# Substitutions in a minibinder against a bacterial nucleotidyl transferase domain protein

The surface covered by the binder combined a helical region bearing an exposed tryptophan with strands and a long loop near the target's C-terminus. The target was a bacterial polymerase nucleotidyl transferase domain-containing protein, and the binder had 75 residues. Every verdict on binding is a prediction from a modelled interface, so structures and outcomes alike were computed, not measured.

Target sequence: MTADLTPAWRALLDRVVAEYRATLGSDLVALACFGSVARGEARPDSDLDLYAVTRDRVSVFFDARLDRLRRLRESAEYQRLAAEGYRPEPMPIFHTVEDLRSHPWILLDIAHHGVVLFDPDGVLAMELEAVRQRLRQLGSRRIERPDGTWYWDLKPDWRPGETIEL

Starting binder: MKISVEEVDDPALVAELLARVEENRDDAIELALGGDEDDDPAYIFEDDDDVYEGIRETSDGRYLAYEVEATGLRF

Predicted structure:
Amino acid sequence: MTADLTPAWRALLDRVVAEYRATLGSDLVALACFGSVARGEARPDSDLDLYAVTRDRVSVFFDARLDRLRRLRESAEYQRLAAEGYRPEPMPIFHTVEDLRSHPWILLDIAHHGVVLFDPDGVLAMELEAVRQRLRQLGSRRIERPDGTWYWDLKPDWRPGETIEL
Amino acid sequence: MKISVEEVDDPALVAELLARVEENRDDAIELALGGDEDDDPAYIFEDDDDVYEGIRETSDGRYLAYEVEATGLRF
């Protein structure tokens, strides 16, 4: 079950999409939110965890975050949440399409609780569904702890010698 | 992503992996492949480009080394 986002959070996320599209143009293939915001569990100190899929690898020296952060912080959408005490600083992870297709670990959480924000060609959705199908085939279980943390048991009936591919 | 697991009985390797878990616990990825309900998960940390290593201690005192081949940075 996907947690519901309030209108204020949806408006912020729409602004984030607009900023990422303005900065990256056609290089941006998809964008999703994960973490506490995506689960509807944001706290005043929560970051805004983002997963961006791009055509070209984004350099570690790419500083578009500072420009996006300035414009975002000045937006009505951000200021609405700031008036409620939130500071949703974007924390993006950038993967290429090739990275996405290797089914990196982060897709487990995105497939489970993530919110796809921008995916006009269905590239991200296709890989998320493939991961979901593989989790079902393996019988994977999400193990929740009393303190609210969790981990995945990817194959409860795993036997020594088995190698798992996702 | 590809995950391989081996039981480890080399005390030096066990000690090294456990020390790295302690140093990296807040950033470690947690996962399990089966096991007893009382077992902790494996704690997995980045070792080299696209390779992550980890260790799991079972409730009956065995150690399982995990190797995860995955693309990109982990959160």

At the start, the binder's first strand paired with target I164, while binder A32 and G34 hydrogen-bonded to the backbone of target W152, L154 and K155. Binder M1, I29 and L31 lay against target W105. In each round, a script made substitutions in the current lead, the best design up to then.

Round 1. P41T with T71Q: predicted binding deteriorated sharply versus the starting design. In the binder's loops, P41 had rested on target Y151, and T71 had touched target D99 and hydrogen-bonded to S102. The variant had no reliable pose, so neither substitution could be singled out.

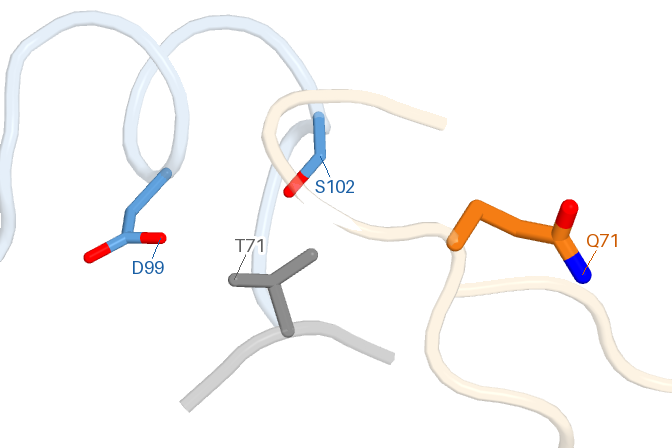
T71Q near target D99 and S102, with the variant laid onto the earlier pose (old side chain gray, new orange, target residues blue). Dashes in these pictures mark polar contacts in a single prediction; some don't hold up in repeat predictions, and the text doesn't count them.

Round 2. The likely effect of T71P was stronger predicted binding, and it became the current lead. Proline gave up the hydrogen bond to target S102 but nestled against H95, D99, S102 and P104. Binder Y52 now packed against and hydrogen-bonded to target W105, and binder M1 gained a backbone bond to target H103. Proline restricts the backbone, which may have held this loop in a favorable shape.

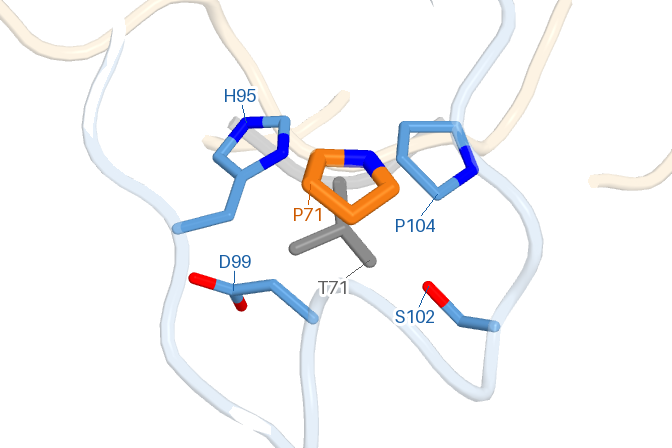
T71P beside target H95, D99, S102 and P104.

Round 3. The P41I and Y52K variant, modelled with the target, was seemingly a much weaker binder. Isoleucine still touched target Y151, but lysine, in the binder's fourth strand, kept none of tyrosine's hold on target W105. Losing that aromatic partner was a plausible cause, although the substitutions were not separated.

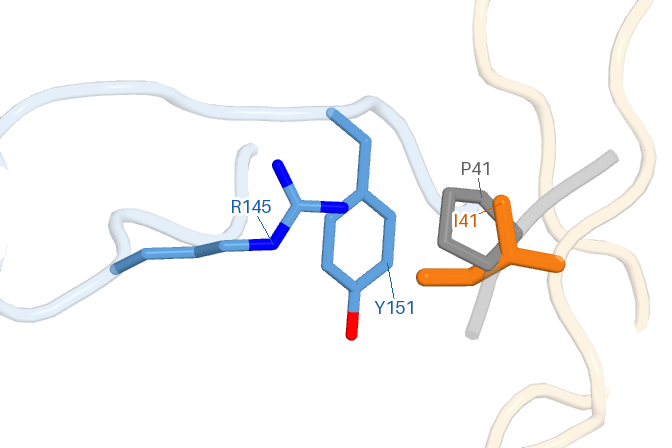
P41I near target R145 and Y151.

Round 4. L33F: predicted binding fell below that of the current lead. In the loop after the binder's second strand, phenylalanine met target W158 and I164 just as leucine had, while binder P71 lost touch with target S102. The larger ring found no new partner and perhaps fitted less comfortably.

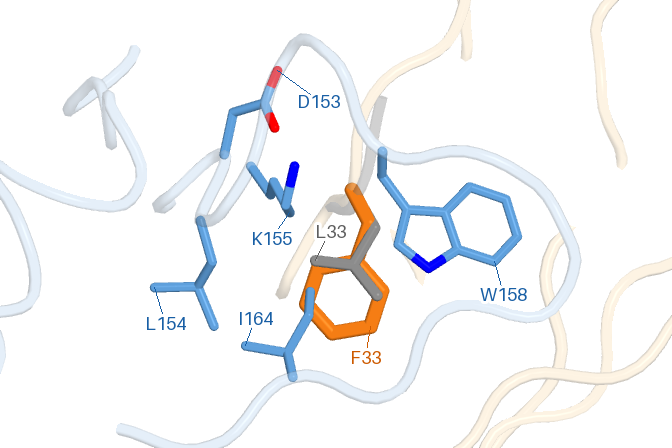
L33F among target D153, L154, K155, W158 and I164.

Round 5. A32P was predicted to make binding far weaker. Alanine, in the second strand, had formed backbone hydrogen bonds with target W152 and L154, and the variant could not be placed with confidence. Proline lacks an amide hydrogen and fits strands poorly, so it probably disrupted this pairing.

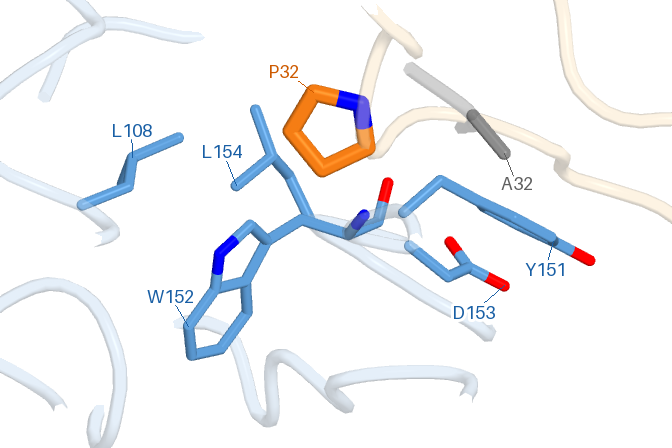
A32P, laid onto the earlier pose, near target L108 and Y151 through L154.

Round 6. Modelled in the complex, the variant with E30D and L33N appeared to bind more weakly. Aspartate preserved the second strand's salt bridge to target R145 and its contact with Y151. Asparagine kept target W158 but lost I164. A polar amide may have suited that greasy site poorly, though the shorter acid could also have contributed.

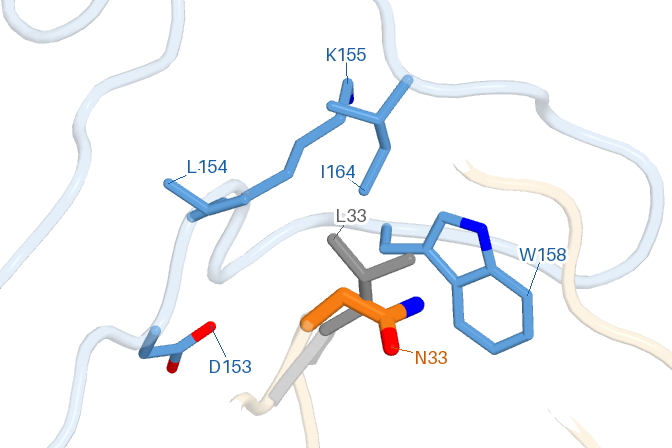
L33N among target D153, L154, K155, W158 and I164.

Round 7. A32K with F75R: predicted binding improved, and both passed into the current lead. Lysine retained alanine's backbone bonds and its contacts with target Y151 and D153, an acid that might welcome a positive neighbor. At the binder's C-terminus, phenylalanine had packed against target I93, whereas arginine only grazed M91 through F94. Binder L33 regained contact with target L154. Neither substitution could claim the gain alone.

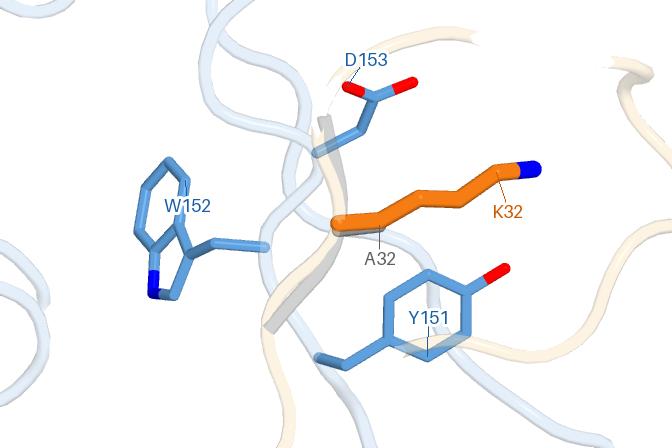
A32K beside target Y151, W152 and D153.

Round 8. The likely effect of E37K was neither stronger nor weaker predicted binding, so the lead stayed. The loop glutamate had no lasting partner, and lysine merely brushed target Y151. Charge seemed to matter little this far toward the edge.

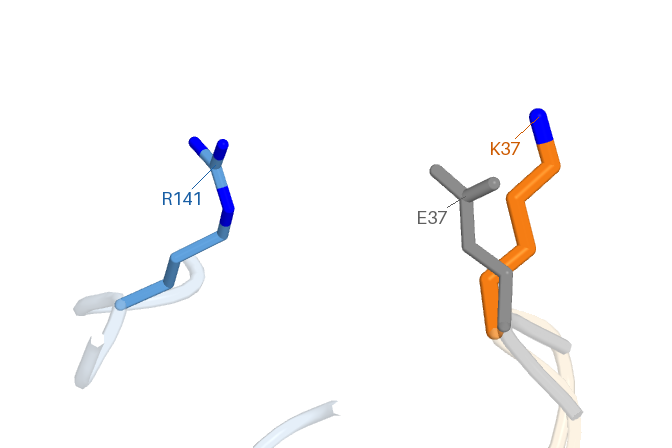
E37K with target R141.

Round 9. The K32Y variant was seemingly a weaker binder in the model. Tyrosine kept the backbone pairing and the packing with target Y151 and D153, and binder G35 even added a hydrogen bond to D153. The contacts did not explain the decline, though lost charge or added bulk might have.

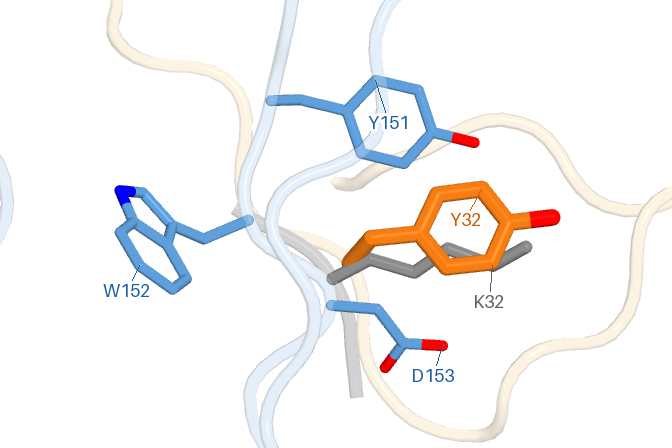
K32Y beside target Y151, W152 and D153.

Round 10. L31F with P41D: predicted binding deteriorated versus the current lead. In the second strand, phenylalanine added target W105 to leucine's contact with L154. Aspartate traded proline's packing on target Y151 for a salt bridge to R145. However, binder Y52 left target W105, and binder M1 lost its bond to target H103. The new contacts evidently did not make up for what was disturbed.

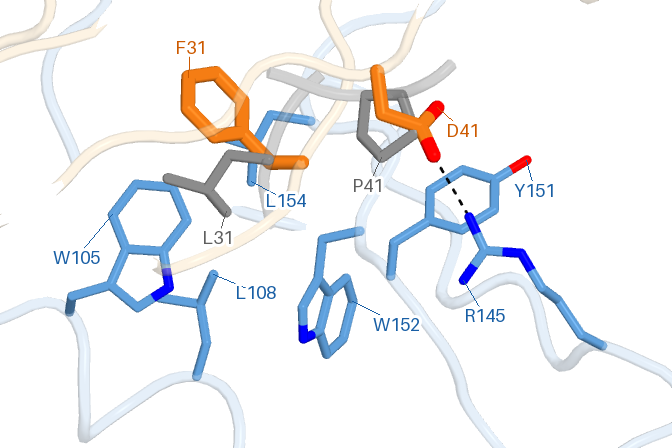
L31F and P41D with target W105, L108, R145, Y151, W152 and L154.

Round 11. P71S was expected to make binding much weaker. Serine offered a backbone hydrogen bond to target S102 in place of proline's packing against H95, D99 and P104. The contacts that binder M1 and Y52 had gained in round 2 vanished, suggesting that this loop influenced how the whole binder sat.

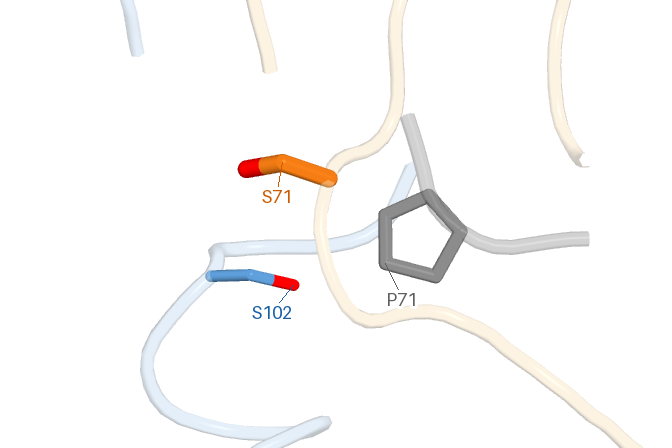
P71S near target S102, with the old binder laid onto the new pose.

Round 12. The modelled P71L variant appeared to be a far weaker binder. Leucine touched the same target residues as proline and added a backbone bond to W105. Yet hydrogen bonds from binder M1, Y52 and G72 to target H103, W105 and H95, respectively, disappeared. Hydrophobic contact alone apparently could not replace proline's constrained geometry.

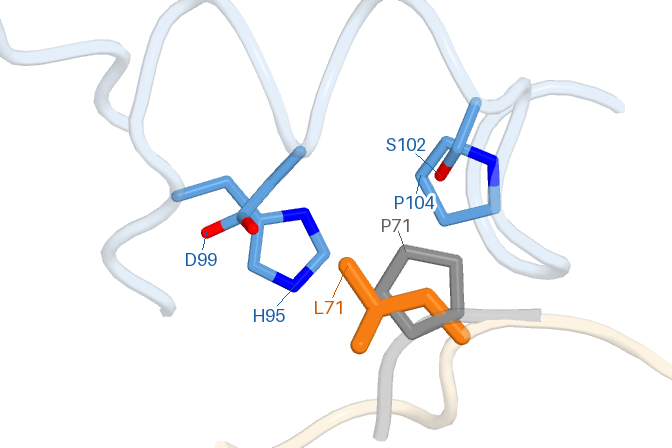
P71L beside target H95, D99, S102 and P104.

Round 13. R75Y: predicted binding held steady, and the lead kept arginine. Tyrosine settled against target I93, where arginine had made only glancing contact. The binder's last position seemed to accept either a charged or an aromatic side chain.

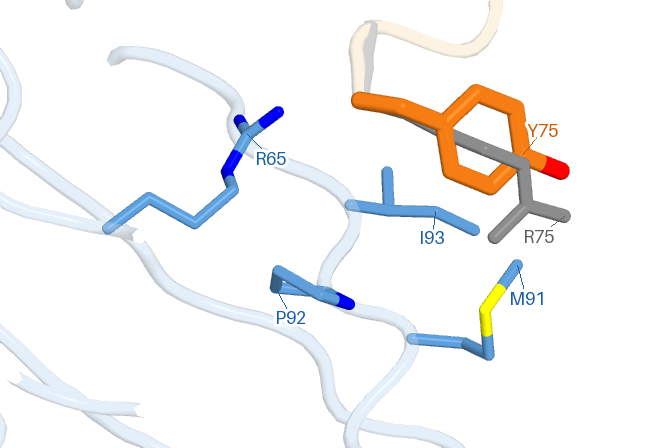
R75Y near target R65, M91, P92 and I93.

Round 14. The likely effect of P71N was much weaker predicted binding. Asparagine hydrogen-bonded to target D99 but abandoned proline's packing. As with serine, binder Y52 came off target W105 and binder M1 lost target H103, so a polar bond again seemed a poor exchange for the ring.

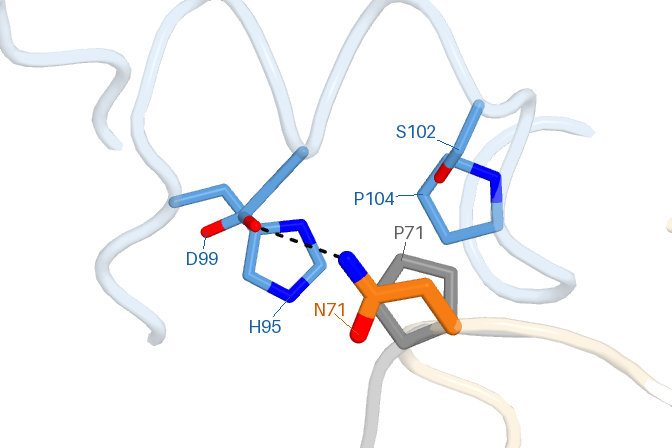
P71N beside target H95, D99, S102 and P104.

Round 15. The D36E and P71L variant, modelled with the target, was seemingly a much weaker binder. Neither acid at loop position 36 engaged the target steadily. Leucine again kept proline's neighbors, while binder M1 and Y52 lost hydrogen bonds. Since P71L alone had fared similarly, it probably accounted for the drop.

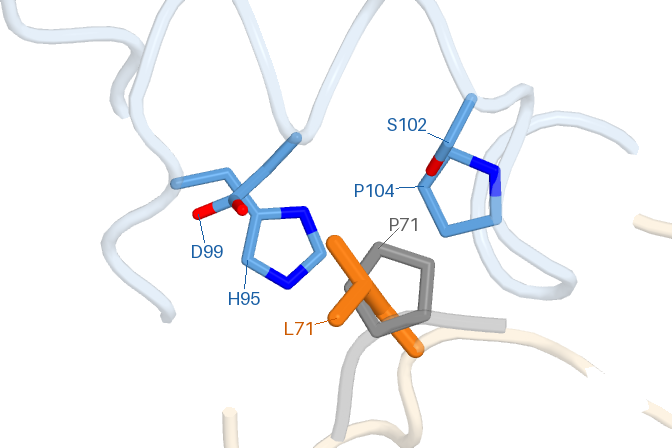
P71L, in the double variant, beside target H95, D99, S102 and P104.

Round 16. R74K: predicted binding stayed about level, and the lead was unchanged. In the binder's tail, arginine had formed a salt bridge with target D99 and a backbone bond with F94, but sat near the like-charged R57. Lysine held no stable contact, so attraction and repulsion may have been removed together. Binder Y52 also left target W105 and binder M1 lost target H103, a caution that these losses did not always bring a penalty.

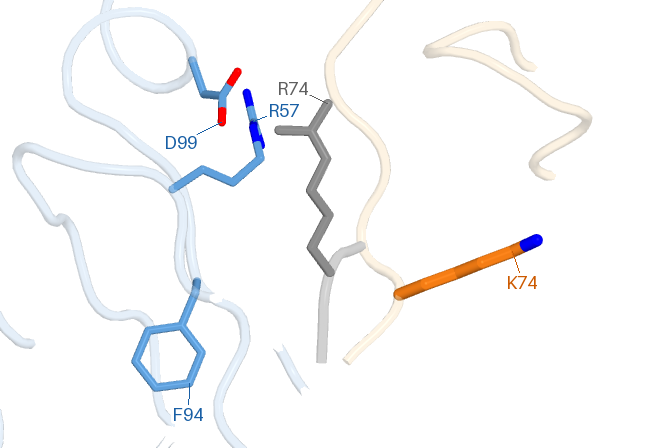
R74K near target R57, F94 and D99.

Round 17. V5A was predicted to make binding stronger, and it joined the current lead. Alanine, in the first strand, still touched target W158. Binder I3 gained packing against target L154 and I164 as binder L33 relinquished it, and binder S4 took over target T163 from binder K2. The smaller side chain may have let the strand settle more snugly.

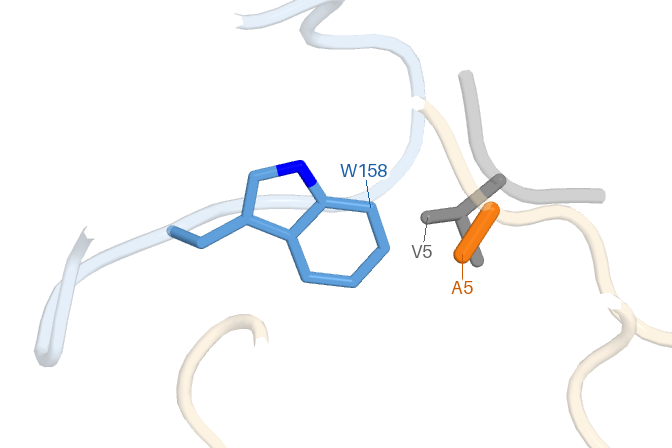
V5A against target W158.

Round 18. The S4Q variant seemed no different as a binder in the model, and it was not kept. Glutamine replaced serine's packing against target T163 with a hydrogen bond, while binder I3 lost its packing against target I164. These first-strand changes may have offset each other.

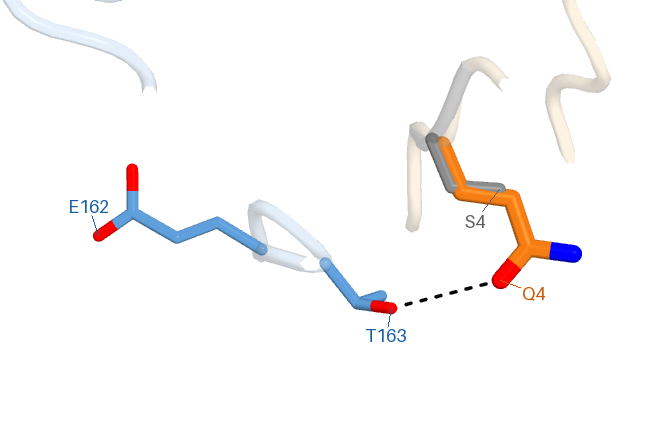
S4Q beside target E162 and T163.

The best design overall came from round 17 and carried V5A, A32K, T71P and F75R. Its interface was modelled with confidence, and it was predicted to bind far better than the start.

Final binder: MKISAEEVDDPALVAELLARVEENRDDAIELKLGGDEDDDPAYIFEDDDDVYEGIRETSDGRYLAYEVEAPGLRR

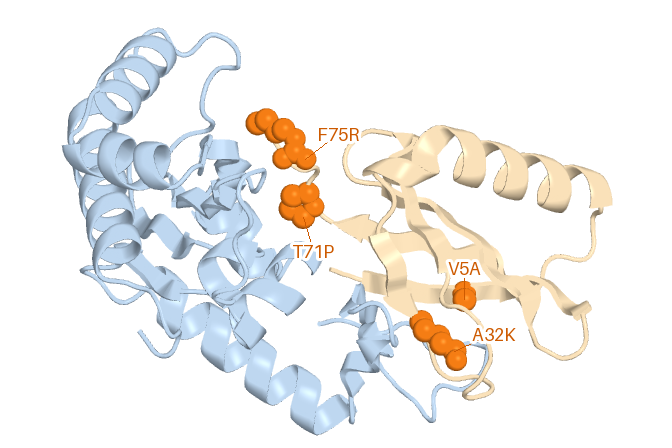
The final complex, with the target pale blue, the binder pale orange and the substituted side chains as orange spheres.

For this target, the predictions favored a binder that paired its backbone with the target's, through binder I3 at target I164 and binder positions 32 and 34 at target W152, L154 and K155. Lysine suited position 32, where tyrosine did worse and proline far worse. Against target W158, the models preferred a small alanine at binder position 5 and leucine at 33, and they disfavored variants with an aromatic or polar residue at 33. An acid at binder position 30 maintained the salt bridge to target R145.

On the helical side, the clearest preference was for proline at binder position 71, against target H95, D99 and P104. Every alternative tried there did worse. Binder M1, I29, Y52 and L73 covered target W105 with hydrophobic side chains. Y52 and P41 looked worth keeping, although they were only changed alongside other residues. Binder positions 4, 37, 74 and 75 tolerated the substitutions tried. The predictions argued against giving up backbone fit or close packing for an extra polar contact.